Nanobody mutations against a DUF1579 family protein

The surface this nanobody covers is made mostly of beta strands, with a few adjoining loops. Aromatic and aliphatic side chains lie across it, mixed with glutamines and some charged residues. It belongs to the target, a DUF1579 family protein from a Cyclobacteriaceae bacterium.

Target sequence: MKLTLKILAVLLTLGAQLKAQESPMAVKTKIDKLSSLVGTWEGTGWYQQGPDKRYEIRQTENVESKLNGTLLLVEGRGFVNDSLAFNAMAFFSYNPYKKQYVIESHLMDGKATVATGSFRENGSFEWGFTFPNNQGQIRYIITFDENNWHESGEYSRDGNQWFKTFEMNLTKKD

Starting nanobody: DVQLQASGGGSVQAGGSLRLSCVASQNLYPFHSLGWYRQVPGSQRERVALIFMSLTDYAGSVEGRFTISRDNAKNSIYLQMNNLKPEDSAVYYCRASFPDTYWGQGTQVTVSS

Structure prediction before any mutation:
């Protein structure tokens, strides 16, 4: 804590409640819960194009631990008939003040997004975002262990009825 | 609700080119299935081109002549129509779908021989 003893004493005498600042070790501990994702991954899945058709895909994901274990760098690529159909790069980090994971993504079209995530009670990791103007929300659910990565993407207009739009099953390479 | 406004239609001679534009009232995201359809009076609306992420799909009658594209920063999709033929004459509609389907107003394309 960079606060001096005088600052702490003043806050206590004023009856103010000090919030404990989470240490860098607490952030590393939160990111470490995702550390089995680190590595090179390959597998198959599908993307749903609205009501029109489903594209079978080959997917790769490369995940690196960065910044002394406080950040994961993720790059995903989806291929349809050997053509690159989807490519994104993301940072997984943890905000200790809001107590949530943050996923900052950059897409092929130059757009950037910021999403939040958390672990579900069953141990899977859920992340996603809400679209502006009441356009619904997307969630991604990752179930993983040291050698397996299953992920599904779902859309909902109202938060009650969910439509699966994406799914992949990856195995770790190396 | 997504509102779509199509424009860029007109009259051209066979062999000419036109560029259709469709502007959405709200953000277009990669998960949206976007496309152009066309309709001649008395017929069913037919698919011309679809775009999804970086994937495109064309009706056989327009492949090699038409190109669909999008500019997500402008919430727009486009249809570049080259080497136009009289059978391309129709009202052209843009569509966005996920999971609900939204249609734009039509824009008339007329190709004279």
């Amino acid at each position: 804590m960079k606060l001096t003893l005088k600052i702490l004493a003043v806050l206590l005498t004023l009856g103010a409640q000090l919030k404990a600042q989470e240490s860098p070790m607490a952030v590393k501990t939160k990111i470490d819960k995702l550390s089995s994702l680190v590595g090179t991954w390959e597998g198959t899945g599908w993307y749903q194009q609205g009501p029109d058709k489903r594209y079978e895909i080959r997917q790769t994901e490369n995940v690196e631990s960065k910044l002394n274990g406080t950040l994961l760098l993720v790059e995903g690529r989806g291929f349809v008939n050997d053509s690159l159909a989807f490519n994104a790069m993301a940072f997984f980090s943890y905000n200790p003040y809001k107590k949530q994971y943050v996923i900052e993504s950059h897409l092929m079209d130059g757009k950037a997004t910021v999403a939040t995530g958390s672990f579900r009670e069953n141990g899977s990791f859920e992340w996603g975002f809400t679209f502006p103007n009441n356009q619904g929300q997307i969630r991604y659910i990752i179930t993983f262990d040291e050698n397996n990565w299953h992920e599904s993407g779902e859309y909902s207009r109202d938060g009650n009825q969910w439509f699966k739009t994406f799914e992949m099953n990856l195995t770790k390479k190396d | 609700d997504v509102q779509l406004q199509a424009s860029g239609g007109g009259s051209v001679q066979a062999g000419g080119s036109l560029r259709l534009s469709c502007v959405a009232s709200q953000n277009l995201y990669p998960f949206h299935s976007l496309g152009w359809y066309r309709q001649v009076p008395g017929s069913q609306r037919e698919r011309v081109a679809l775009i999804f992420m970086s994937l495109t799909d064309y009706a056989g009658s327009v492949e090699g002549r038409f190109t669909i594209s999008r500019d997500n920063a402008k919430n727009s999709i486009y249809l570049q129509m080259n080497n136009l033929k009289p059978e391309d004459s129709a009202v052209y509609y843009c569509r966005a779908s996920f999971p609900d389907t939204y249609w734009g107003q039509g824009t008339q394309v007329t190709v004279s021989s």

Every structure and every effect on binding here comes from computation, not from an experiment. Residues are numbered sequentially along each chain, not by an antibody scheme. Mutations are always in the binder, whose variable loops are CDR1, CDR2 and CDR3. Each variant is made from and compared with the working design, the best one so far.

1. Q: What do Ser54Gly and Asp57Val do in CDR2? Ser54 hydrogen-bonds to the backbone of target Leu84 and Ala85 and rests against target Met108, while Asp57 only grazes the target. A: The variant is predicted to bind far more weakly, and no reliable pose emerges. Glycine removes the hydroxyl and may loosen the backbone pairing with target Ala85, though Asp57Val could share the blame.

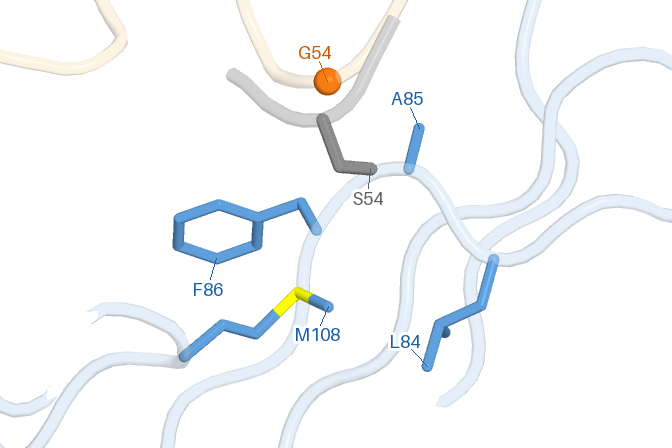
Ser54Gly is laid onto the earlier pose near target Leu84, Ala85 and Met108, with the old side chain gray, the new residue orange and the target blue. The close-ups each come from a single predicted structure, whose polar contacts are dashed; the text goes by what most predictions agree on, which may be fewer bonds.

2. Q: What follows from Met53Val in CDR2, where methionine lies against target Tyr47 and Phe86? A: A predicted loss follows, with no dependable placement of the binder. Short, branched valine probably cannot reach both rings as methionine does.

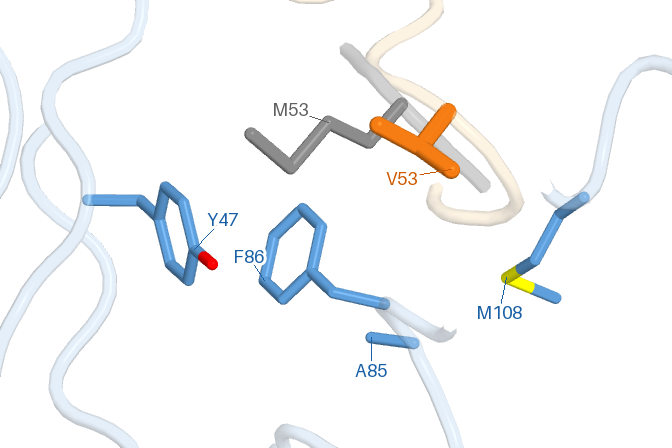
Met53Val is shown with target Tyr47 and Phe86.

3. Q: How does Met53Lys fare at that same aromatic site, together with His32Tyr at a CDR1 position lacking steady target contact? A: Binding is predicted to be weaker, and the pose is uncertain. Lysine has the length of methionine, but its charge may suit this nonpolar spot poorly. The effect of His32Tyr cannot be separated out.

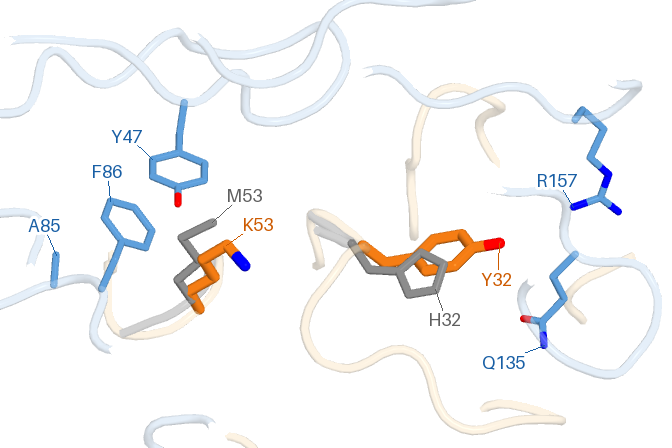
Met53Lys and His32Tyr appear with target Tyr47, Phe86, Gln135 and Arg157.

4. Q: What happens with Asn27Pro and Ser54Pro? Asn27 in CDR1 brushes target Pro132 and Gln135, and Ser54 pairs its backbone with that of target Ala85. A: The predicted loss is large, and the binder finds no convincing pose. Proline has no backbone NH to donate and restricts loop shape, so it may disrupt the pairing, although either mutation could be responsible.

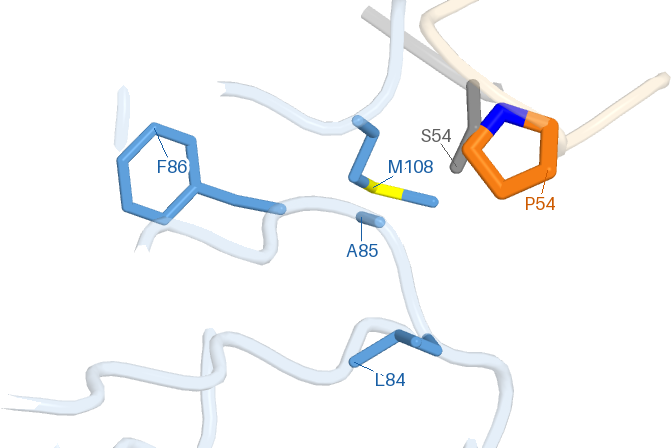
Ser54Pro is drawn beside target Leu84, Ala85 and Met108.

5. Q: What about Pro30Leu with Ser33Asn in CDR1? Pro30 sits against target Leu107, and Ser33 hydrogen-bonds to target Gln49 and Asp52. A: This pair is predicted to bind more weakly. Leu30 touches target Leu107 and Asp109, while Asn33 trades serine's hydrogen bonds for one to the backbone of target Gly50. Binder Leu50 and Phe52 also lose touch with target Asp52 and Gln48, respectively, suggesting that the larger side chains disturb the neighboring fit.

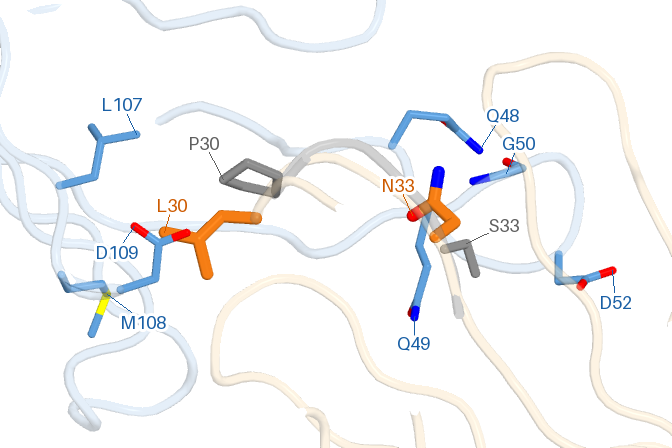
Ser33Asn and Pro30Leu are shown with target Gln49, Gly50, Asp52, Leu107 and Asp109.

6. Q: How do Leu28Phe and Ser54Leu fare? Leu28 in CDR1 scarcely reaches target Lys111, and the Ser54 hydroxyl bonds to the backbone of target Leu84 and Ala85. A: The variant is predicted to bind more tightly and becomes the working design. Leu54 keeps the backbone pairing with target Ala85 and nestles against target Leu84, Ala85 and Met108, while binder Pro30 gains contact with target Phe86. Phe28 remains peripheral, so nonpolar packing at 54 is the likelier cause, though neither mutation is tested alone.

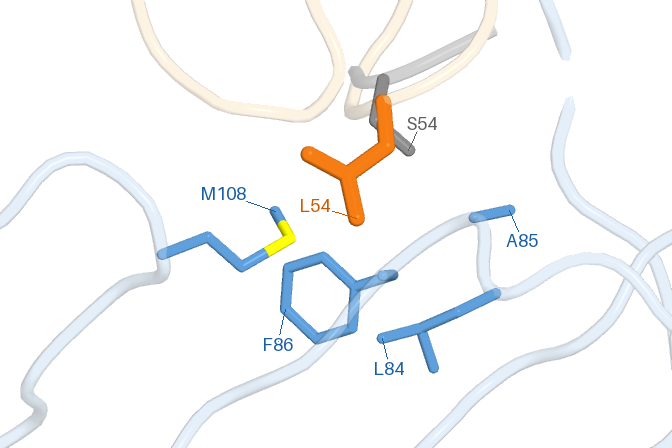
Ser54Leu appears among target Leu84, Ala85, Phe86 and Met108.

7. Q: What does Phe52Val do in CDR2, where the ring meets target Tyr47, Gln48, Gln49 and Tyr55? A: It brings a large predicted loss and leaves no trustworthy pose. Valine is probably too small to cover this broad patch.

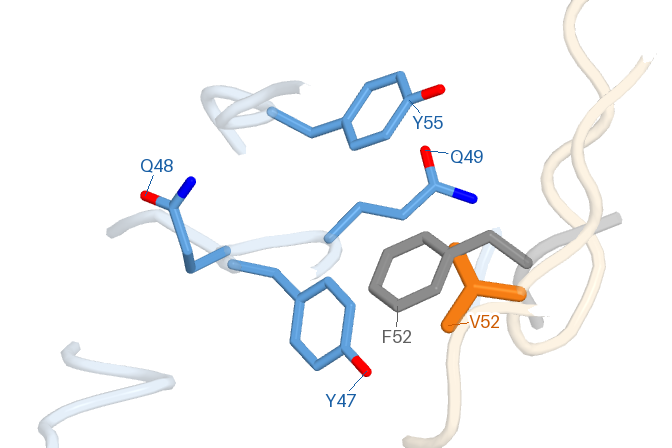
Phe52Val is drawn with target Tyr47, Gln48, Gln49 and Tyr55.

8. Q: What comes of Ser97Val in CDR3, where serine skims target Gly50 and Pro51? A: Weaker binding is predicted. Valine makes no firmer contact, and binder Asp1, Phe52 and Pro99 lose their links to target Arg157, Gln48 and Phe163, respectively. The cost may be indirect, since the local contacts do not explain it.

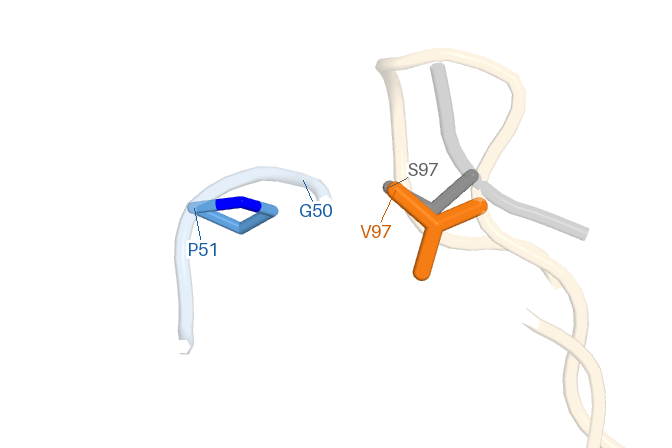
Ser97Val is shown beside target Gly50 and Pro51.

9. Q: What is the effect of Pro30Arg with Phe98Leu? Pro30 rests on target Phe86 and Leu107, and Phe98 in CDR3 on target Tyr155 and Thr165. A: The variant is predicted to bind much more weakly. The pose shifts and both positions leave those partners, with Arg30 moving to target Phe131 and Pro132 and Leu98 to target Phe131. Binder Phe31 also loses target Ile138. A long charged side chain at 30, a missing ring at 98, or both may unseat the nonpolar packing.

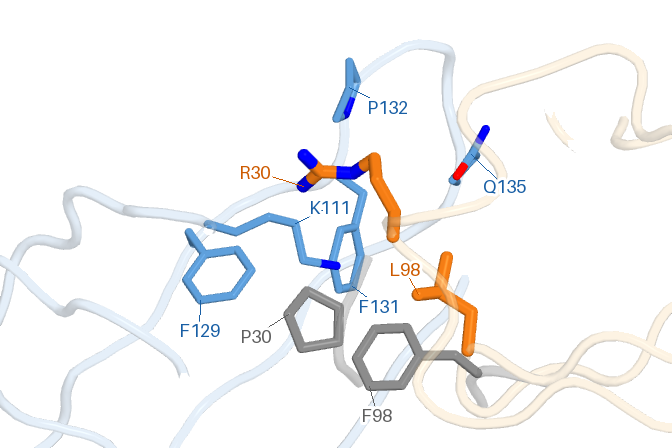
Pro30Arg and Phe98Leu appear near target Phe131 and Pro132, with the old binder laid onto the new pose.

10. Q: What do Leu34Met and Pro99Val change? Leu34 in CDR1 has no consistent target contact, while Pro99 in CDR3 touches target Tyr155 and Phe163. A: They give a predicted gain, and both are carried forward. The pose shifts, with Val99 retaining target Tyr155. Binder Asn27 now hydrogen-bonds to target Asp109, binder Tyr29 moves from target Phe131 to that same aspartate, and the backbone of binder Phe31 bonds to target Gln49. This reseating may explain the gain, which cannot be assigned to either mutation.

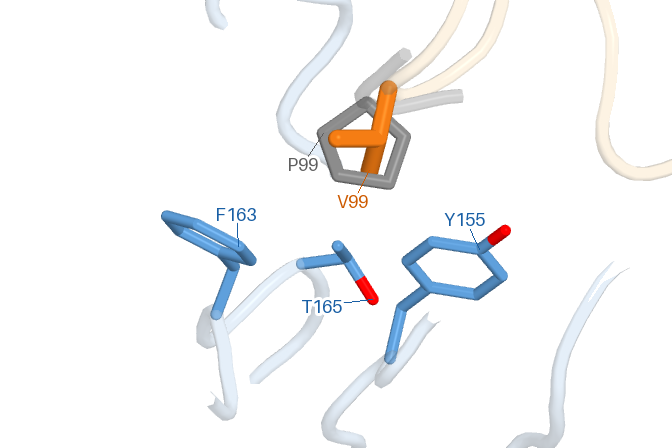
Pro99Val is drawn with target Tyr155, Phe163 and Thr165.

11. Q: How does Pro30Ile fare alone, replacing the proline against target Phe86 and Leu107? A: The result is a predicted loss. Isoleucine keeps those partners and adds target Met108 and Asp109, but the newly formed contacts of binder Asn27, Tyr29 and Phe31 disappear. Proline's hold on the shape of CDR1 may matter more than extra packing.

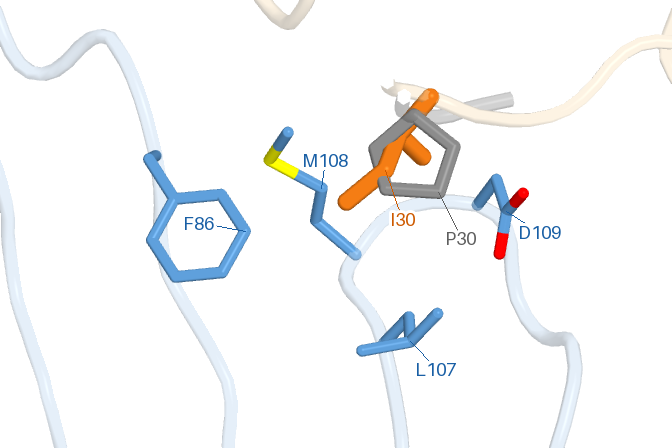
Pro30Ile appears with target Phe86, Leu107, Met108 and Asp109.

12. Q: What about Leu55Asp with Phe98Tyr? Leu55 in CDR2 contacts target Tyr55, Val80 and Ala85. Phe98 now lies among target Phe131, Ile138, Tyr155 and Thr165, its backbone bonded to that of target Gly50. A: Far weaker binding is predicted, without a reliable pose. Both mutations put polar groups into largely nonpolar surroundings, where shedding water is probably costly, but their shares are unknown.

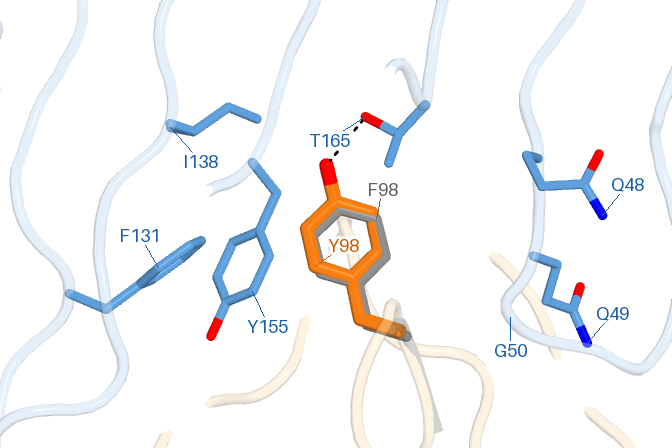
Phe98Tyr is shown among target Gly50, Phe131, Ile138, Tyr155 and Thr165.

13. Q: What does Phe98Asp alone do at that same site around target Ile138 and Tyr155? A: It causes a large predicted loss. In a shifted pose, Asp98 still touches target Tyr155 and forms a salt bridge with target Arg157, but the ring's other packing and the backbone bond are gone. The charge pair apparently cannot make up for them.

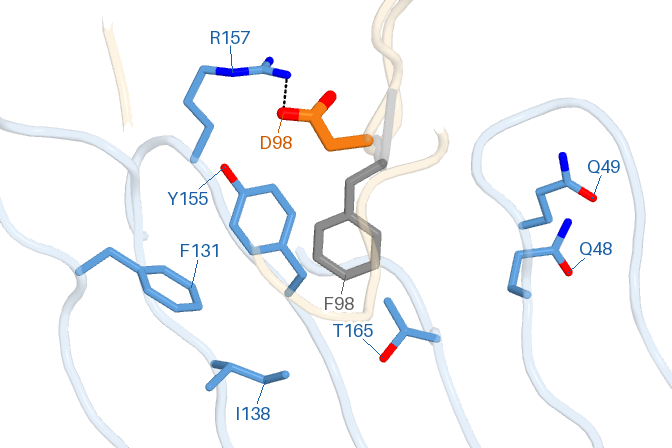
Phe98Asp is drawn with target Phe131, Ile138, Tyr155 and Arg157.

14. Q: What follows from Leu54Phe, where leucine fits against target Leu84, Ala85 and Met108? A: The variant is predicted to bind more weakly. The backbone pairing with target Ala85 survives, but contact with target Leu84 does not, suggesting that the flat ring fits less well than leucine.

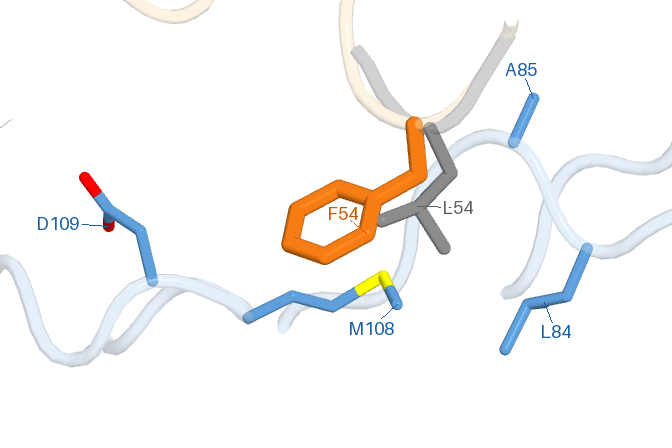
Leu54Phe appears beside target Leu84, Ala85 and Met108.

15. Q: And Leu54Ile, which offers those same target residues an isomer of leucine? A: This too is a predicted loss. Isoleucine keeps the packing partners but loses the backbone hydrogen bond to target Ala85. Branching close to the backbone may hinder that pairing.

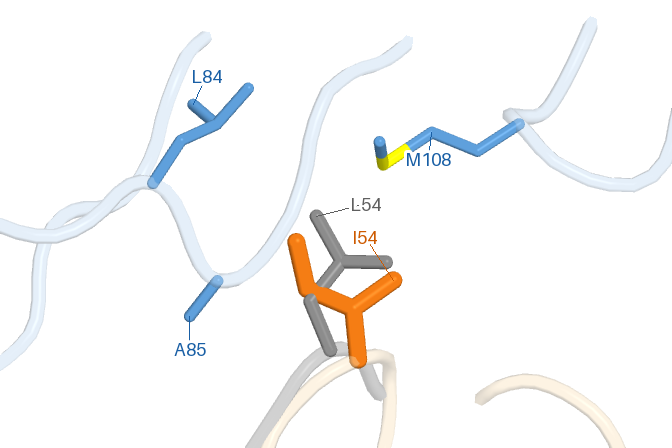
Leu54Ile is shown with target Leu84, Ala85 and Met108.

16. Q: How do Tyr29Met and Phe52Leu fare? Tyr29 in CDR1 leans on target Asp109, and Phe52 covers target Tyr47, Gln49 and Tyr55. A: Binding is predicted to be much weaker. Met29 turns to target Phe131, and Leu52 keeps the ring's partners, but binder Pro30 and Met53 lose target Phe86 and Tyr47, respectively. A ring at 52 may support its neighbors, consistent with Phe52Val, though Tyr29Met could also contribute.

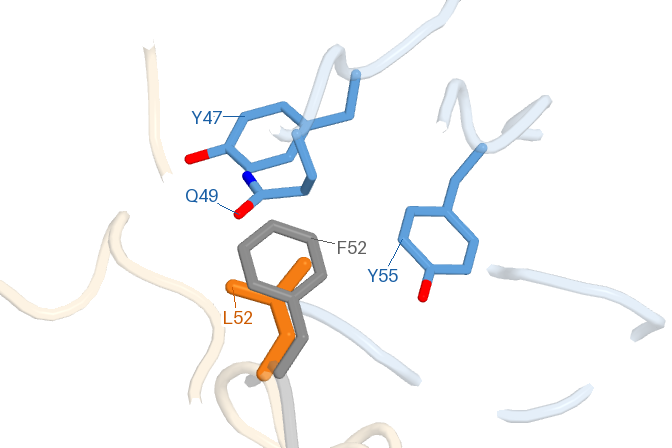
Phe52Leu is drawn with target Tyr47, Gln49 and Tyr55.

17. Q: What does Ser97Val do in the present working design, where serine lightly touches target Gln49? A: Here it is predicted to bind more tightly, and it is kept. Val97 packs against target Gln49, and binder Phe28 settles onto target Phe131 and Gln135, although binder Gln26 and Asn27 give up hydrogen bonds. The same mutation gives a predicted loss in variant 8, so the pose shift in variant 10 has probably brought a packing partner within valine's reach.

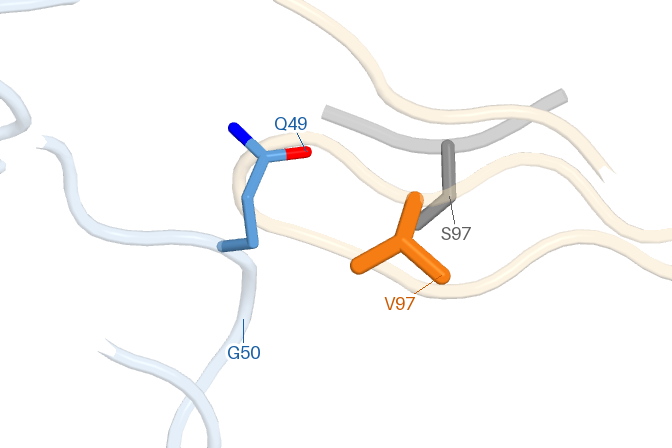
Ser97Val appears beside target Gln49 and Gly50.

The best design overall is variant 17, which carries Leu28Phe, Leu34Met, Ser54Leu, Ser97Val and Pro99Val. It is predicted to bind far more tightly than the starting nanobody, and its interface is modelled with confidence.

Final sequence: DVQLQASGGGSVQAGGSLRLSCVASQNFYPFHSMGWYRQVPGSQRERVALIFMLLTDYAGSVEGRFTISRDNAKNSIYLQMNNLKPEDSAVYYCRAVFVDTYWGQGTQVTVSS

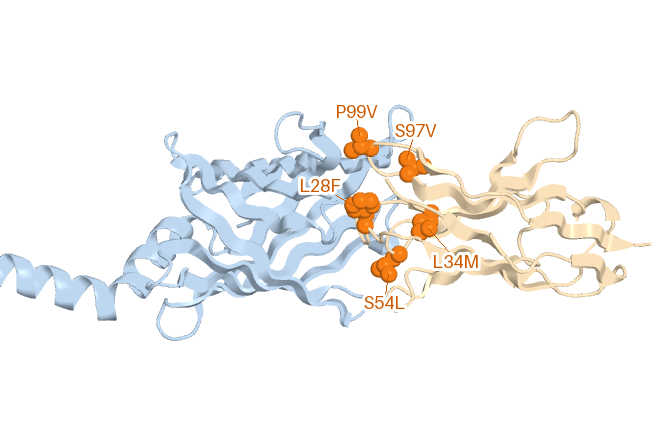
The whole final complex shows the target in pale blue and the binder in pale orange, with the mutated side chains as orange spheres.

What does this target want from a binder? The predictions favor well-fitted nonpolar side chains, supported by backbone hydrogen bonds. In CDR2, that means a ring at 52 over target Tyr47, Gln49 and Tyr55, and a long uncharged side chain at 53 reaching target Tyr47 and Phe86. At 54, leucine does best among the residues tried, combining packing on target Leu84 with backbone pairing to target Ala85. Binder Leu55 extends this nonpolar patch.

In CDR3, the predictions favor phenylalanine at 98 against target Ile138, Tyr155 and Thr165, with valine at 97 once Leu34Met and Pro99Val are present. In CDR1 they favor proline at 30. Binder Phe31 adds nonpolar packing, and binder Asp100 and Tyr102 engage target Arg157, though these positions are never varied.

The predictions argue against shrinking 52 or 53, replacing Pro30, or putting a charge at 98. On the less direct evidence of paired mutations, they also disfavor glycine or proline at 54 and charges at 53 or 55. An added contact, even a salt bridge, can come with a predicted loss when the surrounding fit suffers.